Biochemist: What surface does this nanobody cover on its target, an ABM domain-containing protein from Actinomycetes?

Target: MDNHYVVIIPIEIDDESEDAYLAMWQDGAELMAAQPGFVRASMFRTVVPGSRFTLVTVAEWETAGHWAEAMNVCPMLAQRTAVVHASGYEAIRTVLPRSEKGGTRTAG

Starting nanobody: EVQLVESGGGVVQPGGSLRLSCAASGFTFINYLMEWVRQAPGKGPEWVSSISQLGSATLYADSVKGRFTISRDNSKNTLYLQMNSLRPEDTALYYCARGVFDPRSPGRITFDYSSQGTLVTVSS

A model of the two together, with the target as the first chain:
Amino acid sequence: MDNHYVVIIPIEIDDESEDAYLAMWQDGAELMAAQPGFVRASMFRTVVPGSRFTLVTVAEWETAGHWAEAMNVCPMLAQRTAVVHASGYEAIRTVLPRSEKGGTRTAG
Amino acid sequence: EVQLVESGGGVVQPGGSLRLSCAASGFTFINYLMEWVRQAPGKGPEWVSSISQLGSATLYADSVKGRFTISRDNSKNTLYLQMNSLRPEDTALYYCARGVFDPRSPGRITFDYSSQGTLVTVSS
Repeated sequence: MDNHYVVIIPIEIDDESEDAYLAMWQDGAELMAAQPGFVRASMFRTVVPGSRFTLVTVAEWETAGHWAEAMNVCPMLAQRTAVVHASGYEAIRTVLPRSEKGGTRTAG
Repeated sequence: EVQLVESGGGVVQPGGSLRLSCAASGFTFINYLMEWVRQAPGKGPEWVSSISQLGSATLYADSVKGRFTISRDNSKNTLYLQMNSLRPEDTALYYCARGVFDPRSPGRITFDYSSQGTLVTVSS
């Protein structure tokens, strides 16, 4: 159905550099959003103290080919202030919520 | 053909100002992070400043913070460096470069094209 190509980018960055990095990320993401096959991109910040990867990007593309073409036209940024560990993924297992409620059978 | 052509260098007294320009052609300028790099006589290249594609982020080497301002005009395919309060140690060949992603070295931008350079001399 929608087994998209997912790029996951864990990022090591100092607190002092984060605002500049996020601004730079936004510029790149806006341009990537105009490329064929782009689905969405999100930037996540850890809420866990002491995490090695304080930021993580998750970007979805319809296919790996779409992502590769977009990178040829509009290079995503590696930065002087961050260490990024990008790779591409596809889902191989998916579990959805059960429709059945927990609890008694008489709750009906 | 990718071309980067810089201008605006010259001789200036300490405390003076210069504005460098870098005209780009042969590629879609707005898609690329751009940088200024300098090379002083007898030294290796030194990164000076970077600007993101839409200008939302600017970064500076500690040695130039507060004195230099990078900017870009995407409608003119041109990169600029405004250099104020120049010091003798700013004397160098200045050139612009375009950034590309290197999938073999995640977390780094490499530069596949750079200009020839324009000389800035700061002397009494």

Structural biologist: A helix bearing Met24 and Asp27, and a loop including Pro75, Leu77 and Arg80. Structures and binding outcomes here are all computed, not measured. Numbering is sequential, not an antibody scheme; edited residues are the binder's, and those they touch are the target's.

Biochemist: The first step is G107Y+I109L. Gly107 grazes Gln79 and Val84; Ile109 rests on Leu77 and Ala78. What happens?

Structural biologist: Predicted binding is much stronger, making this the reference, the design we edit and compare against. Tyr107 hydrogen-bonds to Tyr5 and covers Trp67 and Ala86 through Gly88, while Leu109 lies along Pro75, Met76 and Leu77. Together they probably bury more surface.

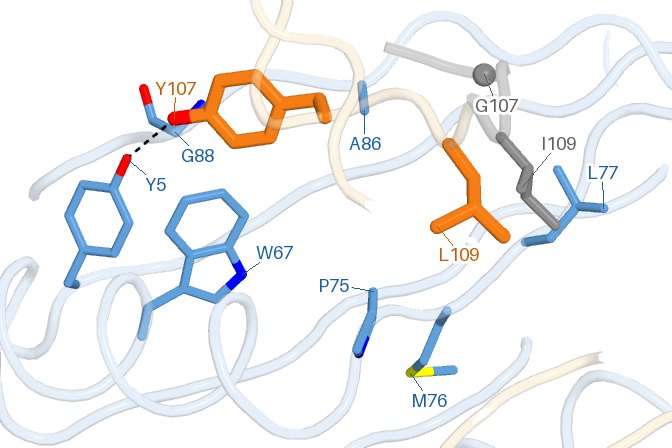
G107Y+I109L near target Tyr5, Trp67 and Met76, the old binder overlaid on the new pose, with old side chains gray, new ones orange and target residues blue. Here and below, any dashes link polar atoms that lie close in one sampled model; only those that persist from model to model count as bonds in the text.

Biochemist: Q53Y+F101W? Gln53 touches Leu31 and hydrogen-bonds to Pro75's backbone; Phe101 meets Met71 and Asn72.

Structural biologist: The modelled interface deteriorates sharply, leaving no reliable placement. The larger rings may not fit.

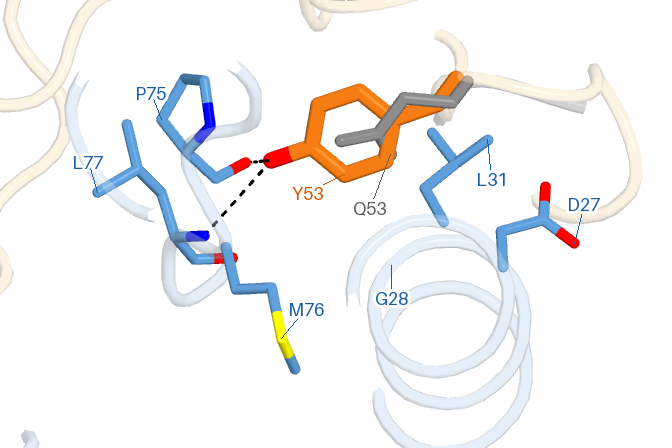
Q53Y near target Leu31 and Pro75.

Biochemist: And E35W+L54R+L109T? Glu35 forms a salt bridge with Arg80, Leu54's backbone hydrogen-bonds to Asp27, and Leu109 lines the target loop.

Structural biologist: That is predicted to be very damaging, with no convincing complex. Removing Arg80's charge partner is one plausible cause.

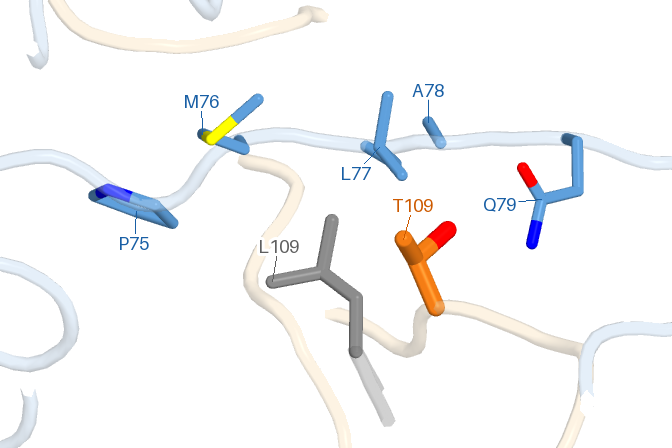
L109T near target Pro75, Met76 and Leu77.

Biochemist: What about V100I+R108Y+L109V? Val100 brushes Pro75, Arg108 brushes Gln79 and Val84, and Leu109 covers Pro75 through Leu77.

Structural biologist: Predicted affinity falls. Tyr108 reaches Ala86, but Ile100 has no stable partner and Val109 only skims the loop. Binder Tyr107 loses Tyr5, Trp67 and Ala86, perhaps displaced by its new neighbour.

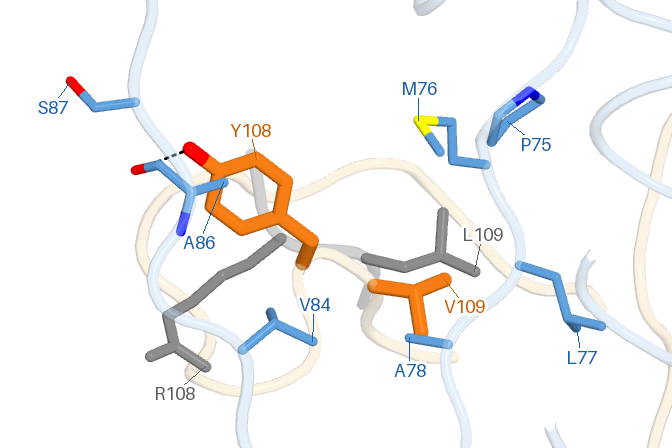
R108Y+L109V near target Met76, Ala78 and Ala86.

Biochemist: S52N+F111H? Ser52 sits against Met24 and hydrogen-bonds to Asp27; Phe111 just reaches Arg80.

Structural biologist: This is expected to hurt badly, and no trustworthy pose emerges. The pocket beside Asp27 may need something as small as serine.

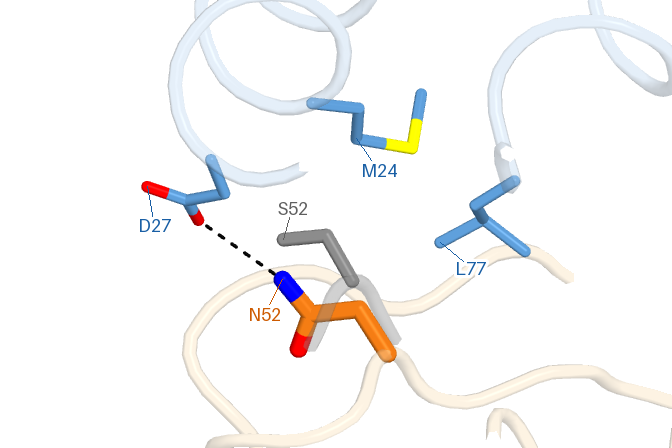
S52N near target Met24 and Asp27.

Biochemist: How about L33D+S52T+F101V? Leu33 touches Met24, Ser52 bonds to Asp27, and Phe101 contacts Met71 and Asn72.

Structural biologist: Predicted binding is far weaker, with the placement uncertain. A charge against nonpolar Met24, or crowding near Asp27, could be responsible.

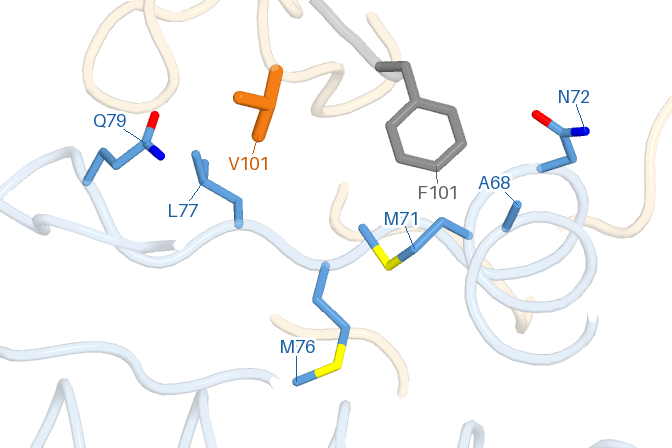
F101V near target Met71 and Asn72, overlaid on the reference pose.

Biochemist: L33F+P106L, where Leu33 meets Met24 and Pro106 meets Trp67?

Structural biologist: Predicted affinity falls steeply. Both contacts persist and Leu106 adds Ser87, but binder Tyr107 loses Tyr5, Ser87 and Gly88. Proline may have held that binder loop in shape.

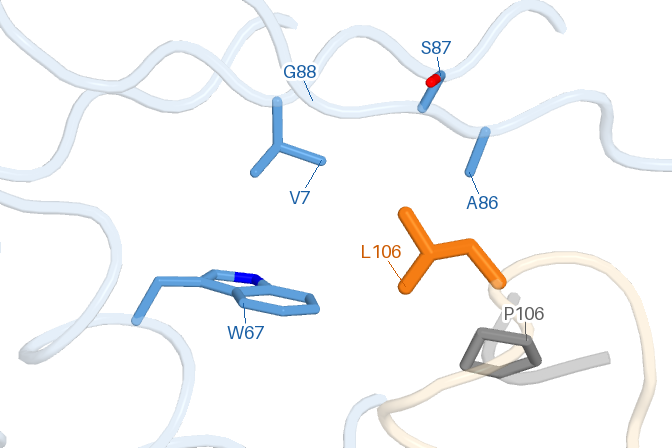
P106L near target Trp67 and Ser87, the old binder overlaid on the new pose.

Biochemist: And S56V+F111I? Ser56 touches Ala23 and bonds to Asp27 through both backbone and hydroxyl; Phe111 grazes Arg80.

Structural biologist: The pair is predicted to be severely damaging and yields no dependable structure. Losing that hydroxyl probably contributes.

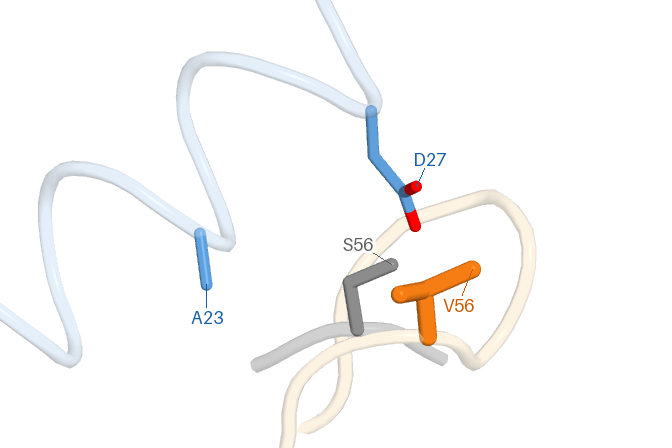
S56V near target Ala23 and Asp27.

Biochemist: L33Y+R108E? Leu33 rests on Met24; Arg108 skims Gln79 and Val84.

Structural biologist: The modelled interface deteriorates greatly. Tyr33 meets Leu77 instead, Glu108 brushes Ala78, and the binder shifts, its Tyr107 losing Tyr5, Trp67 and Ala86. A ring at 33 may be too bulky.

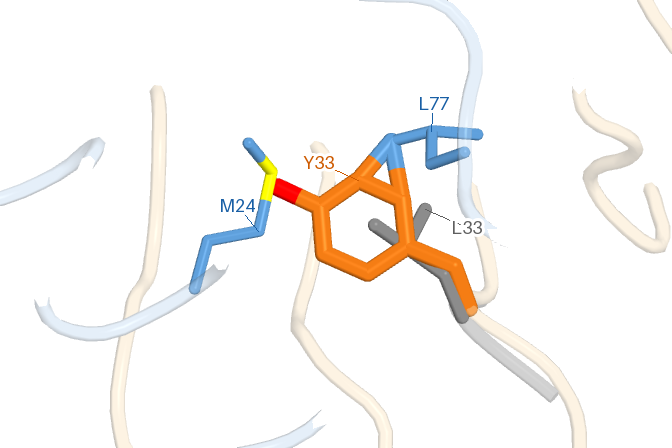
L33Y near target Met24 and Leu77.

Biochemist: What of Y32V+S50E+L109F? Tyr32 touches Pro75, Ser50 grazes Arg80, and Leu109 spans Pro75 through Leu77.

Structural biologist: They are predicted to be tolerated, without gain, so the reference stays. Val32 keeps Pro75, Glu50 makes only glancing contacts, and Phe109 covers Met71, Pro75 and Met76, apparently comparable nonpolar packing.

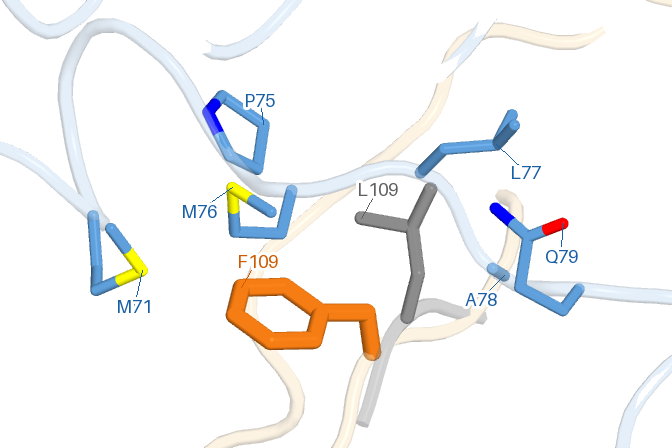
L109F near target Met71, Pro75 and Met76.

Biochemist: N31M+L33Q+L109V? Asn31 hydrogen-bonds to Val73's backbone, Leu33 meets Met24, and Leu109 lines the loop.

Structural biologist: Predicted binding is much weaker. Met31 touches Leu31 and Cys74, Gln33 bonds to Ala78's backbone, and Val109 moves to Gln79. These seemingly cannot replace the old contacts, and binder Tyr107 also loses Tyr5, Trp67 and Ser87.

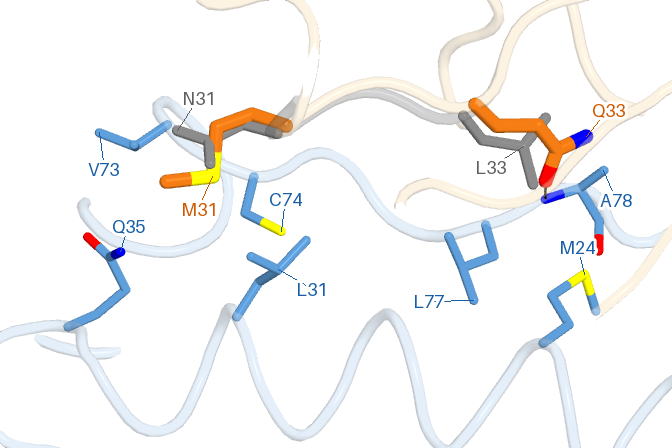
N31M+L33Q near target Met24, Val73 and Ala78.

Biochemist: And L33M+A57G? Both old residues touch Met24, and Ala57 also touches Ala23.

Structural biologist: The modelled interface improves, and this becomes the reference. Met33 keeps Met24 and adds Ala78, while Gly57 only skims the helix. Flexible, nonpolar methionine may bridge helix and loop, though either edit could be responsible.

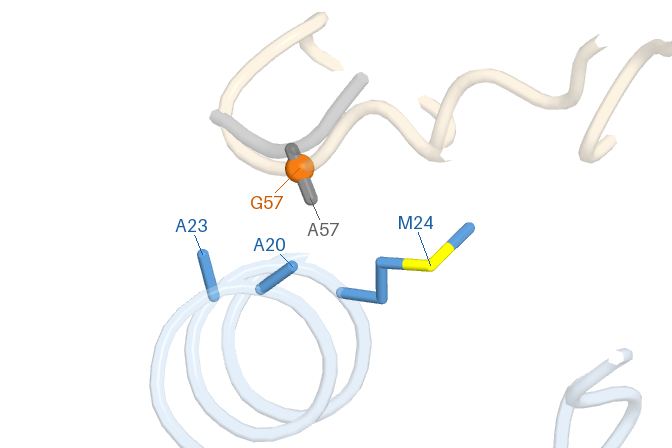
A57G near target Ala20, Ala23 and Met24.

Biochemist: N31Y+S56G+G57A? Asn31 bonds to Val73, Ser56 bonds to Asp27, and Gly57 brushes the helix.

Structural biologist: Predicted affinity falls sharply. Tyr31 touches Leu31 and Val73, and Ala57 regains Ala23 and Met24, but the binder shifts and loses contacts with Tyr5 and Trp67. The missing side-chain hydrogen bonds at 31 and 56 may have anchored it.

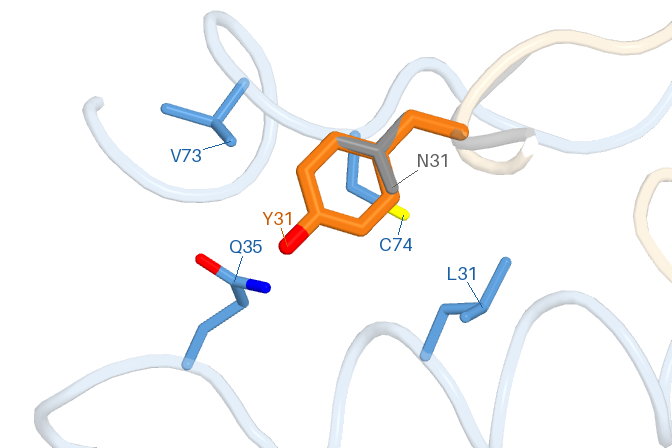
N31Y near target Leu31 and Val73.

Biochemist: How about S56F+L109W, with Ser56 on Ala23 and Asp27, and Leu109 along the loop?

Structural biologist: It is expected to hurt greatly. Phe56 keeps the backbone bond to Asp27 but lacks a hydroxyl, and Trp109 leaves the nonpolar patch for Arg80. Either loss could matter.

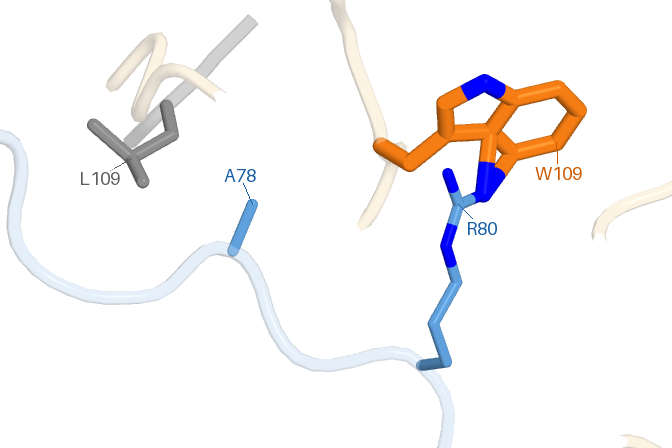
L109W near target Ala78 and Arg80, the old binder overlaid on the new pose.

Biochemist: Y32L+L54K+Y107V? Tyr32 touches Pro75, Leu54 holds Asp27, and Tyr107 bonds to Tyr5 and Gly88 while covering Trp67.

Structural biologist: Predicted binding is about unchanged; the reference stands. Leu32 keeps Pro75, and Val107 touches just Ala78 and Ala86. Lys54 keeps Asp27 and adds a salt bridge to Glu30, possibly offsetting the lost tyrosine.

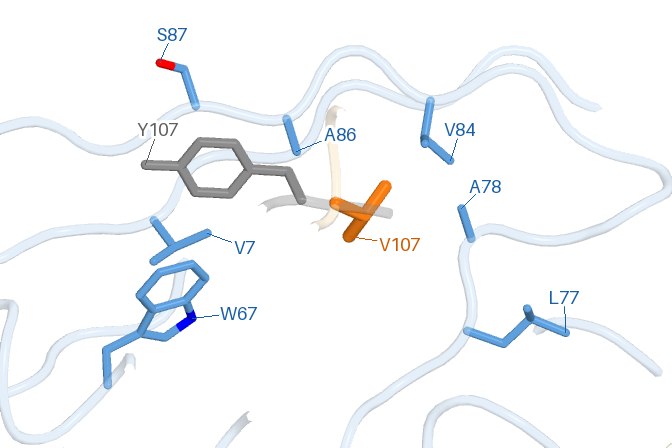
Y107V near target Trp67, Ala78 and Ala86.

Biochemist: G99Q+L109V? Gly99 grazes Pro75; Leu109 covers Pro75 through Leu77.

Structural biologist: Predicted affinity holds level, so neither is kept. Gln99 hydrogen-bonds to Leu77's backbone while Val109 touches only Leu77, perhaps an even trade.

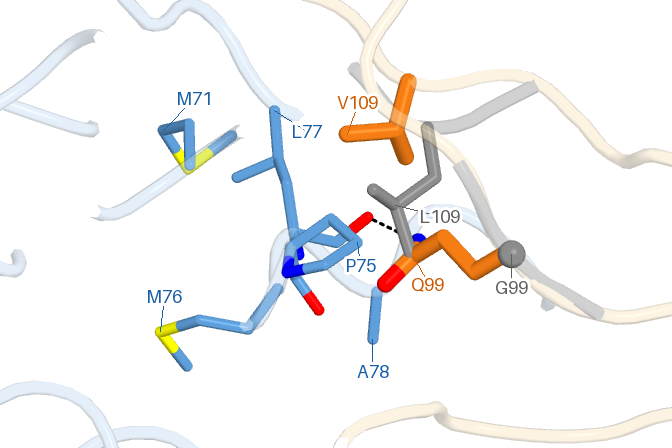
G99Q+L109V near target Pro75 and Leu77.

Biochemist: And F101V+L109V+F111Y? Phe101 now contacts Trp67, Ala68 and Met71, Leu109 lines the loop, and Phe111 brushes Arg80.

Structural biologist: Predicted affinity rises, giving a new reference. Val101 keeps Met71, Tyr111 has no consistent partner, and Val109 touches Pro75 and Met76 while its backbone bonds to Gln79. Binder Met33 gains Met76. Smaller side chains may let the loop settle closer, but both valines also appear in losing steps, so context seems to matter.

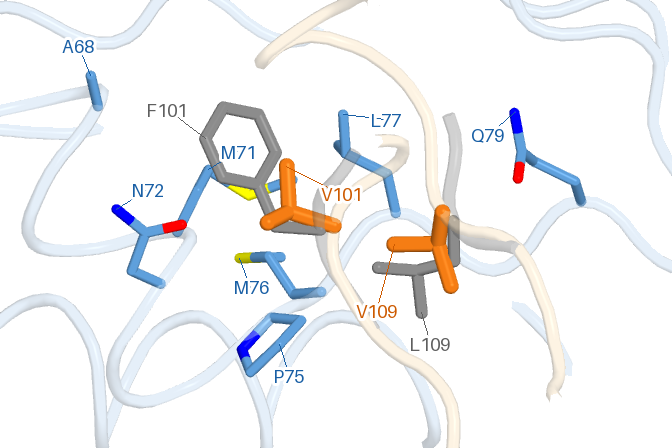
F101V+L109V near target Met71, Met76 and Gln79.

Biochemist: L54D+G57L+G99I? Leu54 holds Asp27, Gly57 skims the helix, and Gly99 grazes Pro75.

Structural biologist: That is predicted to be highly damaging, with no credible docking. Asp54 could repel Asp27, and replacing the glycines could cause crowding.

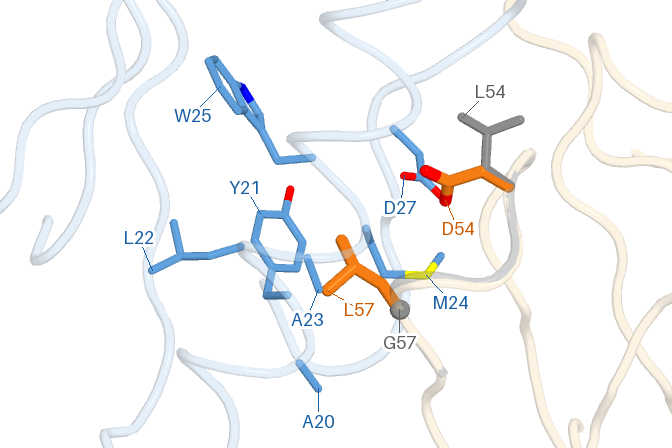
L54D+G57L near target Ala23, Met24 and Asp27, overlaid on the reference pose.

Biochemist: Which design is best overall?

Structural biologist: The one carrying L33M+A57G+F101V+G107Y+I109V+F111Y, with a confidently modelled interface and far stronger predicted binding than the start.

Its sequence: EVQLVESGGGVVQPGGSLRLSCAASGFTFINYMMEWVRQAPGKGPEWVSSISQLGSGTLYADSVKGRFTISRDNSKNTLYLQMNSLRPEDTALYYCARGVVDPRSPYRVTYDYSSQGTLVTVSS

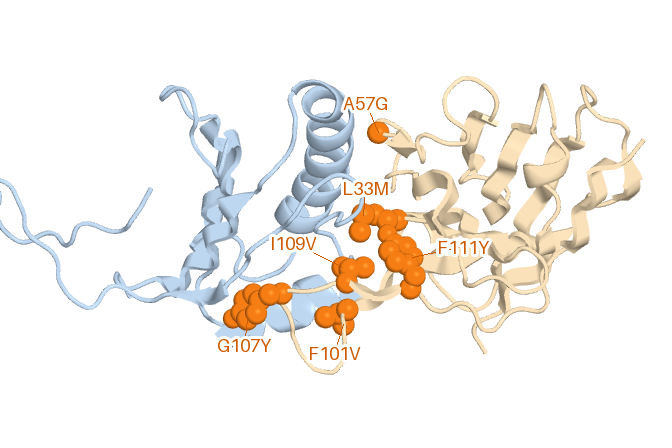
The final complex, target pale blue and binder pale orange, with side chains that differ from the start as orange spheres.

Biochemist: So what does this target want?

Structural biologist: The predictions favor keeping the binder's polar anchors: Ser52, Ser56 and the backbone of 54 through 56 around target Asp27, Glu35 against target Arg80, and Asn31 and Gln53 on the target's backbone. Between them, they favor flexible, nonpolar methionine at binder 33, paired with glycine at 57, and modest hydrophobic residues at 101 and 109. Tyrosine at 107 extends the interface to target Tyr5 and Trp67, though valine is tolerated alongside Leu32 and Lys54.

They disfavor designs that replace the anchoring side chains, put rings or polar groups at 33, or use tryptophan at 101 or 109. Since every step combines edits, each single-position preference remains an inference.